A methionine on a helix of the target, a DUF6950 domain-containing protein from Labrys, lies in the middle of the site described here. The same helix offers a phenylalanine and small alanines, and nearby strands and loops add greasy side chains and some charge. The binder is a nanobody. Every structure and outcome is a computational prediction, untested by experiment.

Target sequence: MTRLEGWESALFEALAPHMAAPFAWGASDCFLMAMDAMRAVTGEDPYGEHRGRYKTAAGAMKRIRGKGFRDLEGAMDAICERVIPSLARRGDIVSLMADDGIALGVVVGDGILCKAPAGIQINPLWTALHAWRVG

Starting nanobody: EVQLVESGGGTVQPGGSLRLSCEVSGTDFRIFIMGWDRQAPGKQRELVATILSDGTTYYADSVKGRFAISRDKDKNTVYLEMNNLKPEDTAVYYCDVFALPRSNYGLSRSWGQGTQVTVSS

The two are predicted to dock like this:
Amino acid sequence: MTRLEGWESALFEALAPHMAAPFAWGASDCFLMAMDAMRAVTGEDPYGEHRGRYKTAAGAMKRIRGKGFRDLEGAMDAICERVIPSLARRGDIVSLMADDGIALGVVVGDGILCKAPAGIQINPLWTALHAWRVG
Amino acid sequence: EVQLVESGGGTVQPGGSLRLSCEVSGTDFRIFIMGWDRQAPGKQRELVATILSDGTTYYADSVKGRFAISRDKDKNTVYLEMNNLKPEDTAVYYCDVFALPRSNYGLSRSWGQGTQVTVSS
Repeated sequence: MTRLEGWESALFEALAPHMAAPFAWGASDCFLMAMDAMRAVTGEDPYGEHRGRYKTAAGAMKRIRGKGFRDLEGAMDAICERVIPSLARRGDIVSLMADDGIALGVVVGDGILCKAPAGIQINPLWTALHAWRVG
Repeated sequence: EVQLVESGGGTVQPGGSLRLSCEVSGTDFRIFIMGWDRQAPGKQRELVATILSDGTTYYADSVKGRFAISRDKDKNTVYLEMNNLKPEDTAVYYCDVFALPRSNYGLSRSWGQGTQVTVSS
């Protein structure tokens, strides 16, 4: 996949609702924020069918495993090439350790934007476990 | 750097009203999202209300219909009108702002020092 013209502004426009809205599984969570960022950057939306289709953490994982993936990192491996985390750039997706396990985040310059049940967080880039090149 | 000054907190009886204000100042940035969080003793900080630059608003379920967020375009000021206050609204309320540098590189988040709201009977 390749990045769209104007992706820089589109990225933050896609992130803004997630940053502003309360956390909600299936509507605004770490996975959907990452997928909306990917769609804004590339126009590709490979997991769009899951929006609104789960209401709990367990429901989210059941859908991922029902598609044959072990976890969120496996879902990312299916659609994006890995890069060394220190080479991740704005708009790339990373994994990081959250209180309830592995979560996805979006690189937003010098930090990682994460959405967890406790809300939005900006984590240091060095907390990334794995990274995926978007575009 | 973004500077934030909250005001408007105080003590009221249940059913009362308060209006919080947050004045945002500083240079070399655009305010992207403005909002309010709160933290009650012994509890985690939670989102209360937010407003985007296009005027779109979001509210926590616990405050919908009772609180209203608004902004003054001319002053970089955000307001929280709190009506029909309940004891469970007792908390320190923080102005919560995301700002973008001119280049759209990076994202900063700032909180103020907080203003106490106490609802007691």

Residues are numbered sequentially along each chain, without an antibody numbering scheme. Every swap is in the binder, and each trial is built on and compared with the running best, at first the starting nanobody.

Trial 1 combines p.Ile33Val in CDR1 with p.Tyr105Leu in CDR3. Ile33 rests on target Ala16, Met19 and Ala20, while Tyr105 grazes target Arg90. The variant's predicted grip is tighter than before, and it becomes the running best. Val33 keeps the same partners, and Leu105 brushes target Arg90, Gly109 and Asp110. Binder Arg30 gains a salt bridge to target Glu13 and binder Leu52 reaches target Pro17, though binder Phe32 leaves target Met19. Smaller side chains may let the loops settle closer, but neither swap can be credited alone.

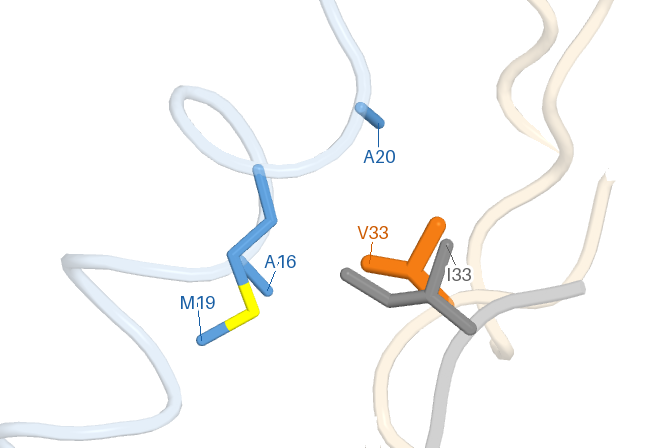
The p.Ile33Val swap beside target Ala16, Met19 and Ala20, with the old side chain gray, the new one orange and target residues blue. In every panel, a dashed line is a polar contact in that particular model; the text follows the consensus of the predictions, so the two can differ.

Trial 2 pairs p.Tyr58Val in CDR2 with p.Leu107Phe in CDR3. Tyr58 covers target Ala20, Ala21 and Pro22. Leu107 nestles among target Phe12, Met19, Val108 and Ile122, with a backbone hydrogen bond to that valine. The pair yields a binder predicted to grip far less firmly. No reliable binding pose emerges. Valine may be too short to replace the ring, or phenylalanine too bulky for leucine's niche.

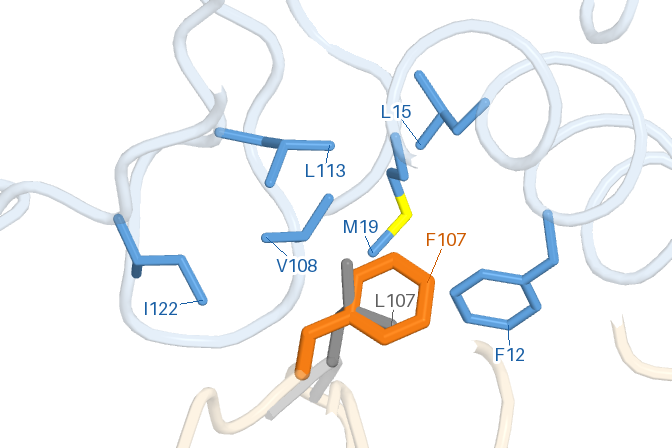
The p.Leu107Phe swap among target Phe12, Met19, Val108 and Ile122.

Trial 3 makes p.Arg30Gln in CDR1 and p.Phe98Trp in CDR3. Arg30 hydrogen-bonds to target Ser9 and pairs with target Glu13, and Phe98 lies against target Met19 and Ile120. Introduced together, the swaps give a predicted affinity that is compromised. Neutral Gln30 only skims target Glu13, while Trp98 extends to target Leu113 and Ile122. The wider greasy contact may not repay the lost polar bonds.

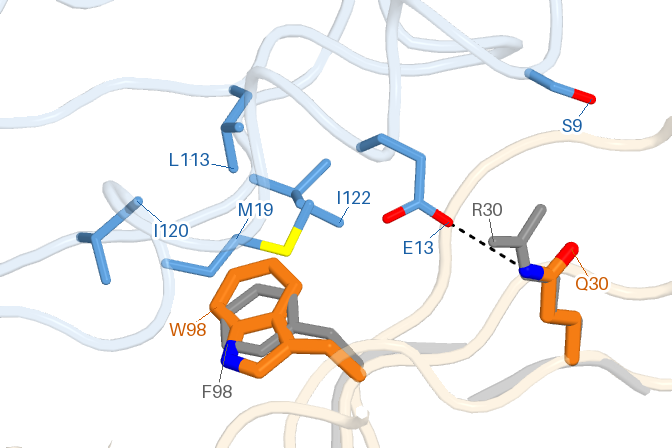
The p.Phe98Trp and p.Arg30Gln swaps with target Ser9, Glu13, Met19, Leu113, Ile120 and Ile122.

Trial 4 stays within CDR2, with p.Leu52Phe and p.Tyr58Arg. Leu52 sits on target Ala16, Pro17 and Ala20, next to the stretch under Tyr58. The variant's modelled grip is much looser, and its placement is uncertain. Alanine and proline offer arginine no countercharge, and a rigid ring at 52 may hold the loop away from the helix.

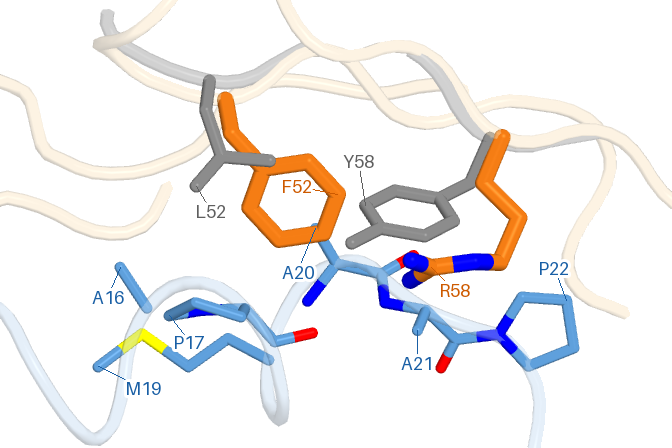
The p.Tyr58Arg and p.Leu52Phe swaps, laid onto the running best's pose, near target Ala16, Pro17, Ala20, Ala21 and Pro22.

Trial 5 tries p.Phe32Trp in CDR1 and p.Leu107Ile. Phe32 touches target Phe12 and Ala16, and Leu107 fills the niche beside target Met19. This yields a binder expected to hold on far less firmly. Trp32 adds target Leu15 and Met19 and a hydrogen bond to the backbone of target Phe12. Ile107, however, loses target Met19 and the backbone bond, and binder Arg30 and Leu52 give up their links to target Glu13 and Pro17. The larger ring or isoleucine's branch near the backbone may disturb the fit.

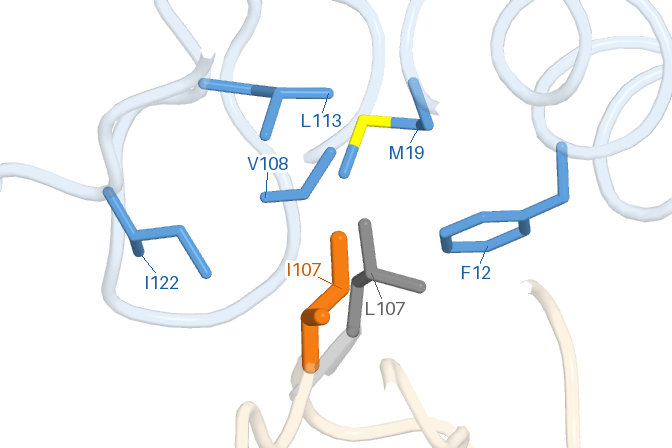
The p.Leu107Ile swap with target Phe12, Met19, Val108, Leu113 and Ile122.

Trial 6 brings p.Tyr58Phe and p.Phe98Leu. The old rings lie on target Ala20 to Pro22 and on target Met19 and Ile120, respectively. With these swaps, computed affinity is severely compromised. Phe58 keeps tyrosine's partners, but Leu98 retains only target Met19, and binder Arg30 loses its salt bridge. Leucine may be too small to span from helix to strand.

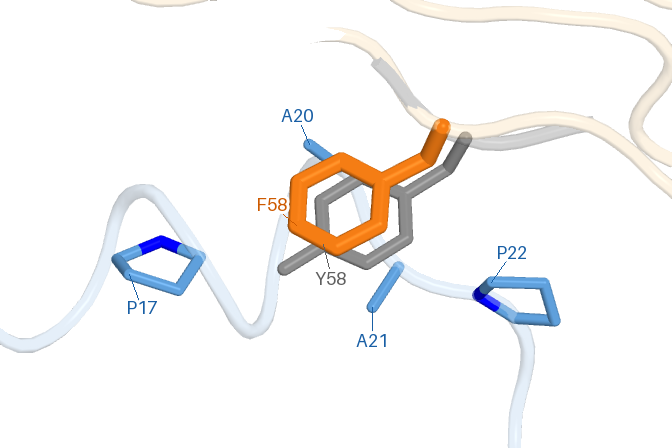
The p.Tyr58Phe swap beside target Pro17, Ala20, Ala21 and Pro22.

Trial 7 joins p.Tyr58Val to p.Leu107Tyr, replacing the ring over target Pro22 and the leucine against target Phe12 and Val108. The predicted grip is far looser, with no trustworthy pose. Tyrosine would bring bulk and a hydroxyl into a greasy niche, but Val58, shared with trial 2, could account for both results.

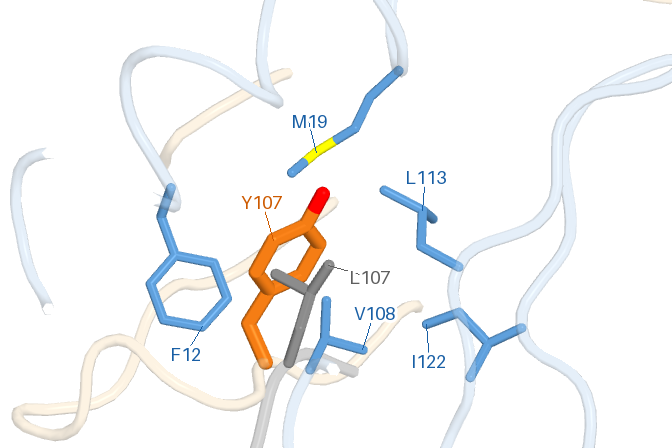
The p.Leu107Tyr swap, laid onto the running best's pose, among target Phe12, Met19, Val108, Leu113 and Ile122.

Trial 8 makes p.Thr50Ile in CDR2 and p.Leu100Ile in CDR3. Thr50 touches target Ala20 and hydrogen-bonds to its backbone, while Leu100 leans on target Phe12. The pair yields a binder modelled to grip much less firmly, and its position cannot be settled. Isoleucine lacks the hydroxyl for threonine's bond, a plausible cost, though the altered branching at 100 may also matter.

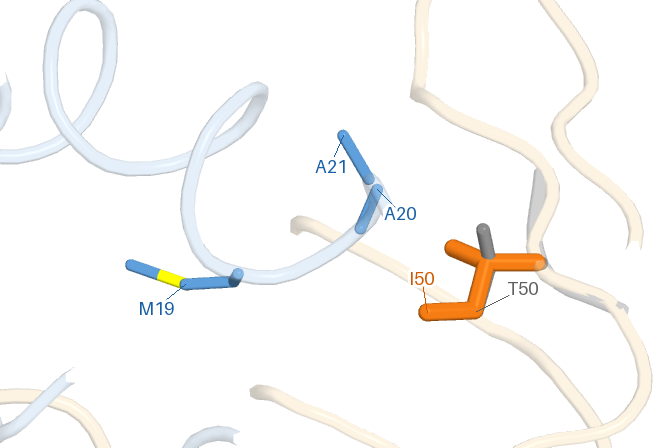
The p.Thr50Ile swap, laid onto the running best's pose, next to target Met19, Ala20 and Ala21.

Trial 9 couples p.Tyr58Phe with p.Arg109Tyr in CDR3. Tyr58 lies over target Ala20 to Pro22, and Arg109 hydrogen-bonds to the backbone of target Ile120. Once the swaps are in, predicted affinity is badly compromised. Phe58 again keeps its partners, while Tyr109 trades the bond for contact with target Ile122. The strand's backbone may be better served by arginine's long, flexible hydrogen-bond donor.

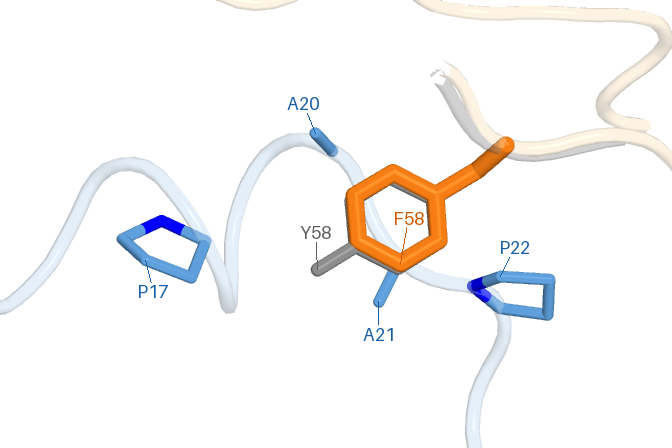
The p.Tyr58Phe swap with target Ala20, Ala21 and Pro22.

Trial 10 tests p.Tyr58Phe with p.Leu107Met, at the residues touching target Ala20 to Pro22 and target Phe12, Met19, Val108 and Ile122. The variant's computed grip is much looser. Both new residues preserve the old contacts, backbone bond included. Binder Phe32 shifts from target Phe12 to Met19, and binder Arg30 loses its salt bridge. These small changes do not readily explain so large a drop.

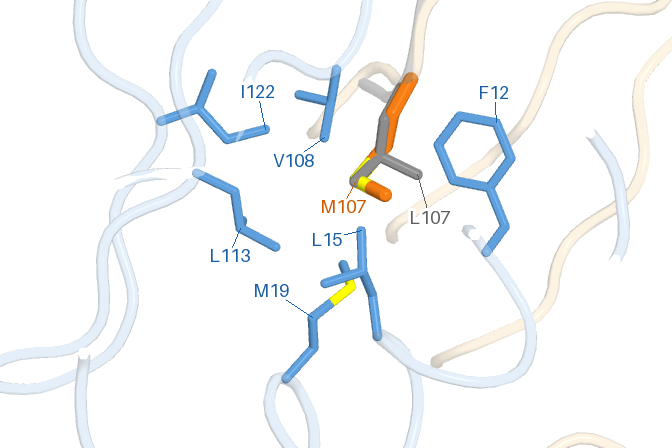
The p.Leu107Met swap among target Phe12, Met19, Val108 and Ile122.

Trial 11 sets p.Tyr58Phe alongside p.Arg109Asn, changing the ring on target Pro22 and the donor to the backbone of target Ile120. This yields a binder predicted to grip far less firmly, with no dependable pose. Asparagine may be too short to reach the strand. Still, every variant with Phe58 has fared badly, so the missing hydroxyl could matter in a way the contacts do not show.

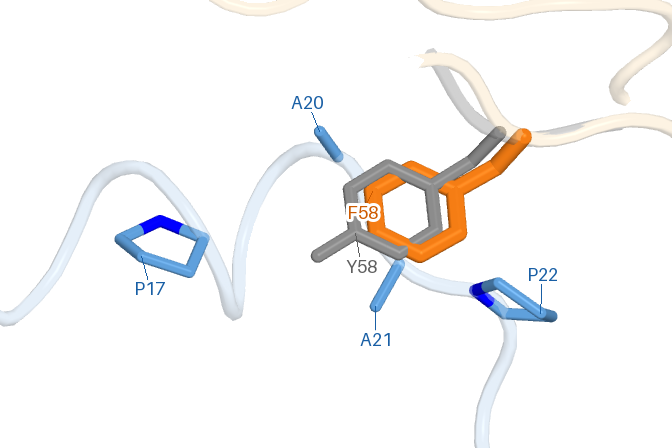
The p.Tyr58Phe swap near target Pro17, Ala20, Ala21 and Pro22.

Trial 12 alters CDR2 neighbours with p.Tyr58Leu and p.Tyr59Trp. Tyr58 covers target Ala20 to Pro22, whereas Tyr59 only brushes that proline. Together the swaps leave the expected affinity severely compromised and the pose unresolved. Flat aromatic rings stack well on proline, which leucine may fail to mimic, and the bulkier Trp59 could disturb the binder itself.

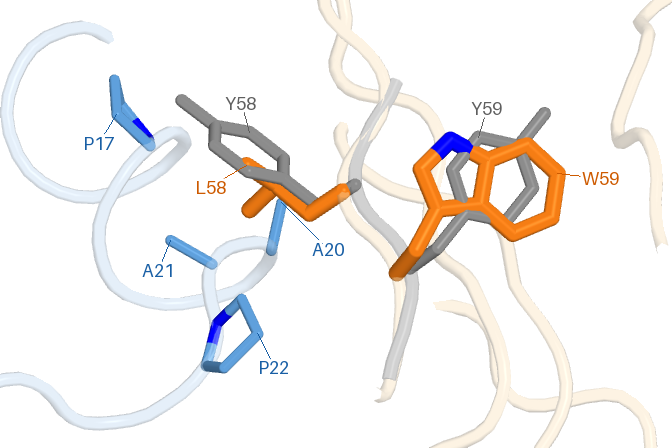
The p.Tyr58Leu and p.Tyr59Trp swaps, laid onto the running best's pose, by target Ala20, Ala21 and Pro22.

Trial 13 makes p.Phe32Thr and the reversion p.Val33Ile in CDR1. Phe32 meets target Phe12 and Ala16, and Val33 meets target Ala16, Met19 and Ala20. The modelled grip is far looser. Ile33 keeps valine's partners, but Thr32 holds only target Phe12. Binder Arg30, Leu52 and Leu107 part from target Glu13, Pro17 and Phe12, respectively. Small, polar threonine probably covers this greasy patch poorly, and Ile33 may undo some of the earlier settling.

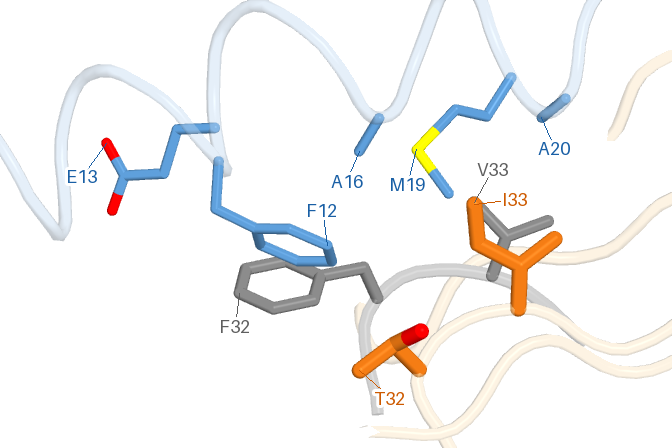
The p.Val33Ile and p.Phe32Thr swaps with target Phe12, Glu13, Ala16, Met19 and Ala20.

Trial 14 combines p.Arg30Leu with p.Leu52Phe. Arg30 bonds to target Ser9 and Glu13, and Leu52 lies on target Ala16, Pro17 and Ala20. The pair yields a binder computed to grip much less firmly, and no convincing complex forms. Leucine cannot make arginine's polar bonds, and the pose is lost with Phe52 just as in trial 4, which suggests crowding against the helix.

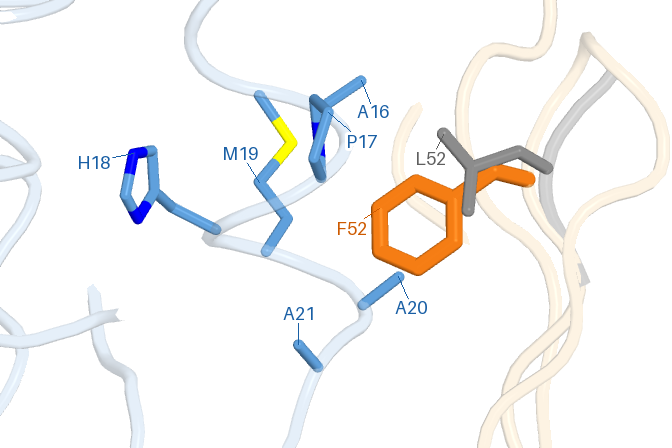
The p.Leu52Phe swap, laid onto the running best's pose, beside target Ala16, Pro17 and Ala20.

Trial 15 pairs p.Phe32Leu with p.Ser108Arg in CDR3. Phe32 rests on target Phe12 and Ala16, while Ser108 scarcely reaches target Ile122. Introduced into the binder, the swaps give a predicted affinity that is improved, and this variant becomes the running best. Leu32 contacts target Phe12 and Met19, and Arg108 forms a salt bridge with target Asp110. A compact greasy side chain and a new charge pair may both help, though their shares cannot be separated.

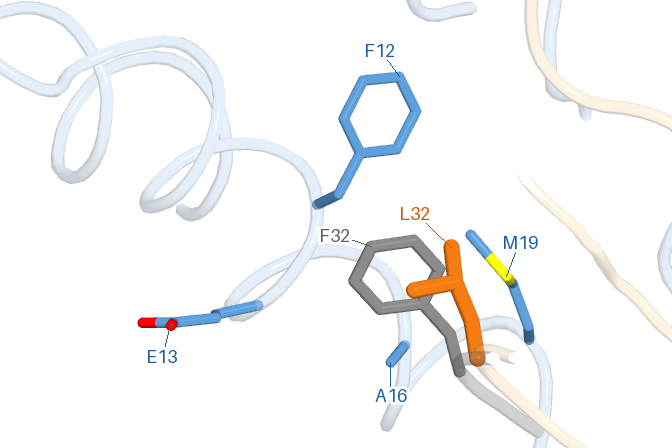
The p.Phe32Leu swap with target Phe12, Glu13, Ala16 and Met19.

Trial 16 makes p.Leu100Trp and p.Leu107Val in CDR3. Leu100 touches target Phe12, and Leu107 now reaches target Leu113 as well as Phe12, Met19, Val108 and Ile122. The variant's predicted grip is much looser. Trp100 spreads onto target Glu8 and Ser9, and binder Arg30 picks up a bond to that serine. Val107 keeps its backbone bond but loses target Leu113 and Ile122, and binder Leu105 loses a backbone bond it now makes with target Asp110. Gains at the rim probably cannot offset an underfilled niche.

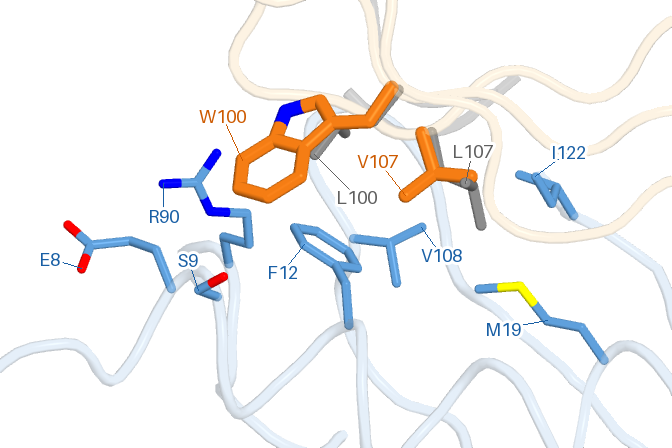
The p.Leu107Val and p.Leu100Trp swaps with target Glu8, Ser9, Phe12, Met19, Val108 and Ile122.

Trial 17 tries p.Tyr58Arg with p.Arg108Gln. Tyr58 spans target Ala20 to Pro22, and binder Arg108 pairs with target Asp110. This yields a binder expected to grip less firmly. Arg58 touches only target Ala21, and Gln108 merely grazes target Ile122, so lost packing and the lost salt bridge are both plausible causes. A pose survives with Arg58 here, which adds to the suspicion of Phe52 in trial 4.

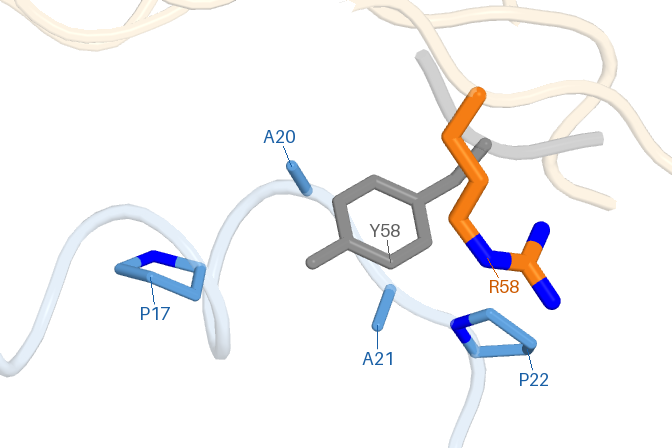
The p.Tyr58Arg swap near target Pro17, Ala20, Ala21 and Pro22.

Trial 18 joins p.Leu32Gln to p.Leu107Val. Both leucines press on target Phe12 and Met19, with Leu107 also reaching the neighbouring loop and strands. With the swaps in place, modelled affinity is severely compromised. Gln32 only skims target Phe12 and Ala16, and Val107 loses target Met19, Leu113 and the backbone bond. Binder Val33 also leaves target Met19, while binder Asn104 gains a hydrogen bond to target Arg90. Uncovering the methionine likely costs more than that bond returns.

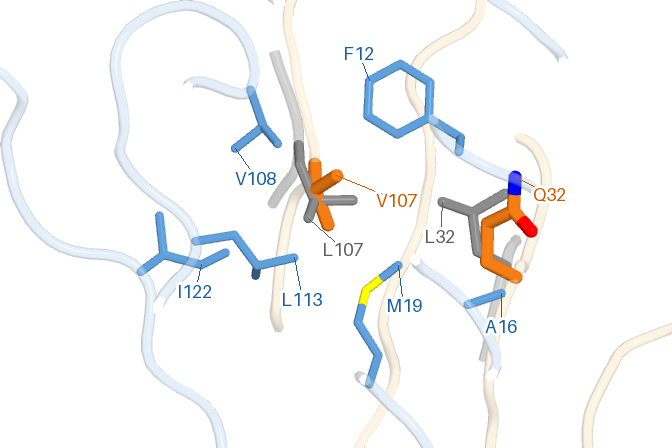
The p.Leu107Val and p.Leu32Gln swaps with target Phe12, Ala16, Met19, Val108, Leu113 and Ile122.

The best design overall comes from trial 15 and carries p.Phe32Leu, p.Ile33Val, p.Tyr105Leu and p.Ser108Arg. It is predicted to bind far better than the starting nanobody, with a confidently modelled interface.

Final nanobody: EVQLVESGGGTVQPGGSLRLSCEVSGTDFRILVMGWDRQAPGKQRELVATILSDGTTYYADSVKGRFAISRDKDKNTVYLEMNNLKPEDTAVYYCDVFALPRSNLGLRRSWGQGTQVTVSS

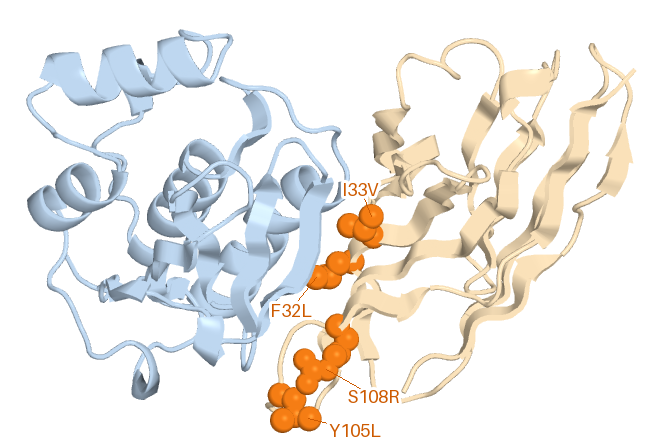
The whole final complex, with the target pale blue, the binder pale orange and side chains that differ from the start as orange spheres.

The predictions favor a close-fitting greasy cover over target Phe12 and Met19, supplied by binder Leu32, Val33, Phe98, Leu100 and Leu107. Leu107 ties the helix to the neighbouring loop and strands, and every variant replacing it fares far worse. Over the target's alanines and prolines, they favor Leu52 and Tyr58 in the binder. Swaps always come in pairs, so each single-position preference remains an inference.

Around this core, the predictions favor well-placed polar bonds: binder Thr50 to the backbone of target Ala20, binder Arg109 to the backbone of target Ile120, and binder Arg108 to the charge of target Asp110. The backbones of binder Leu105 and Leu107 also bond to target Asp110 and Val108. Arg30 looks worth keeping, although its salt bridge is not among the final design's main contacts.

They disfavor aromatic bulk at binder positions 52 and 107, polar side chains at 32, branching next to the backbone at 107, and giving up tyrosine at 58, even for phenylalanine. Tryptophans that merely touch more of the target bring no predicted gain in any pairing tried.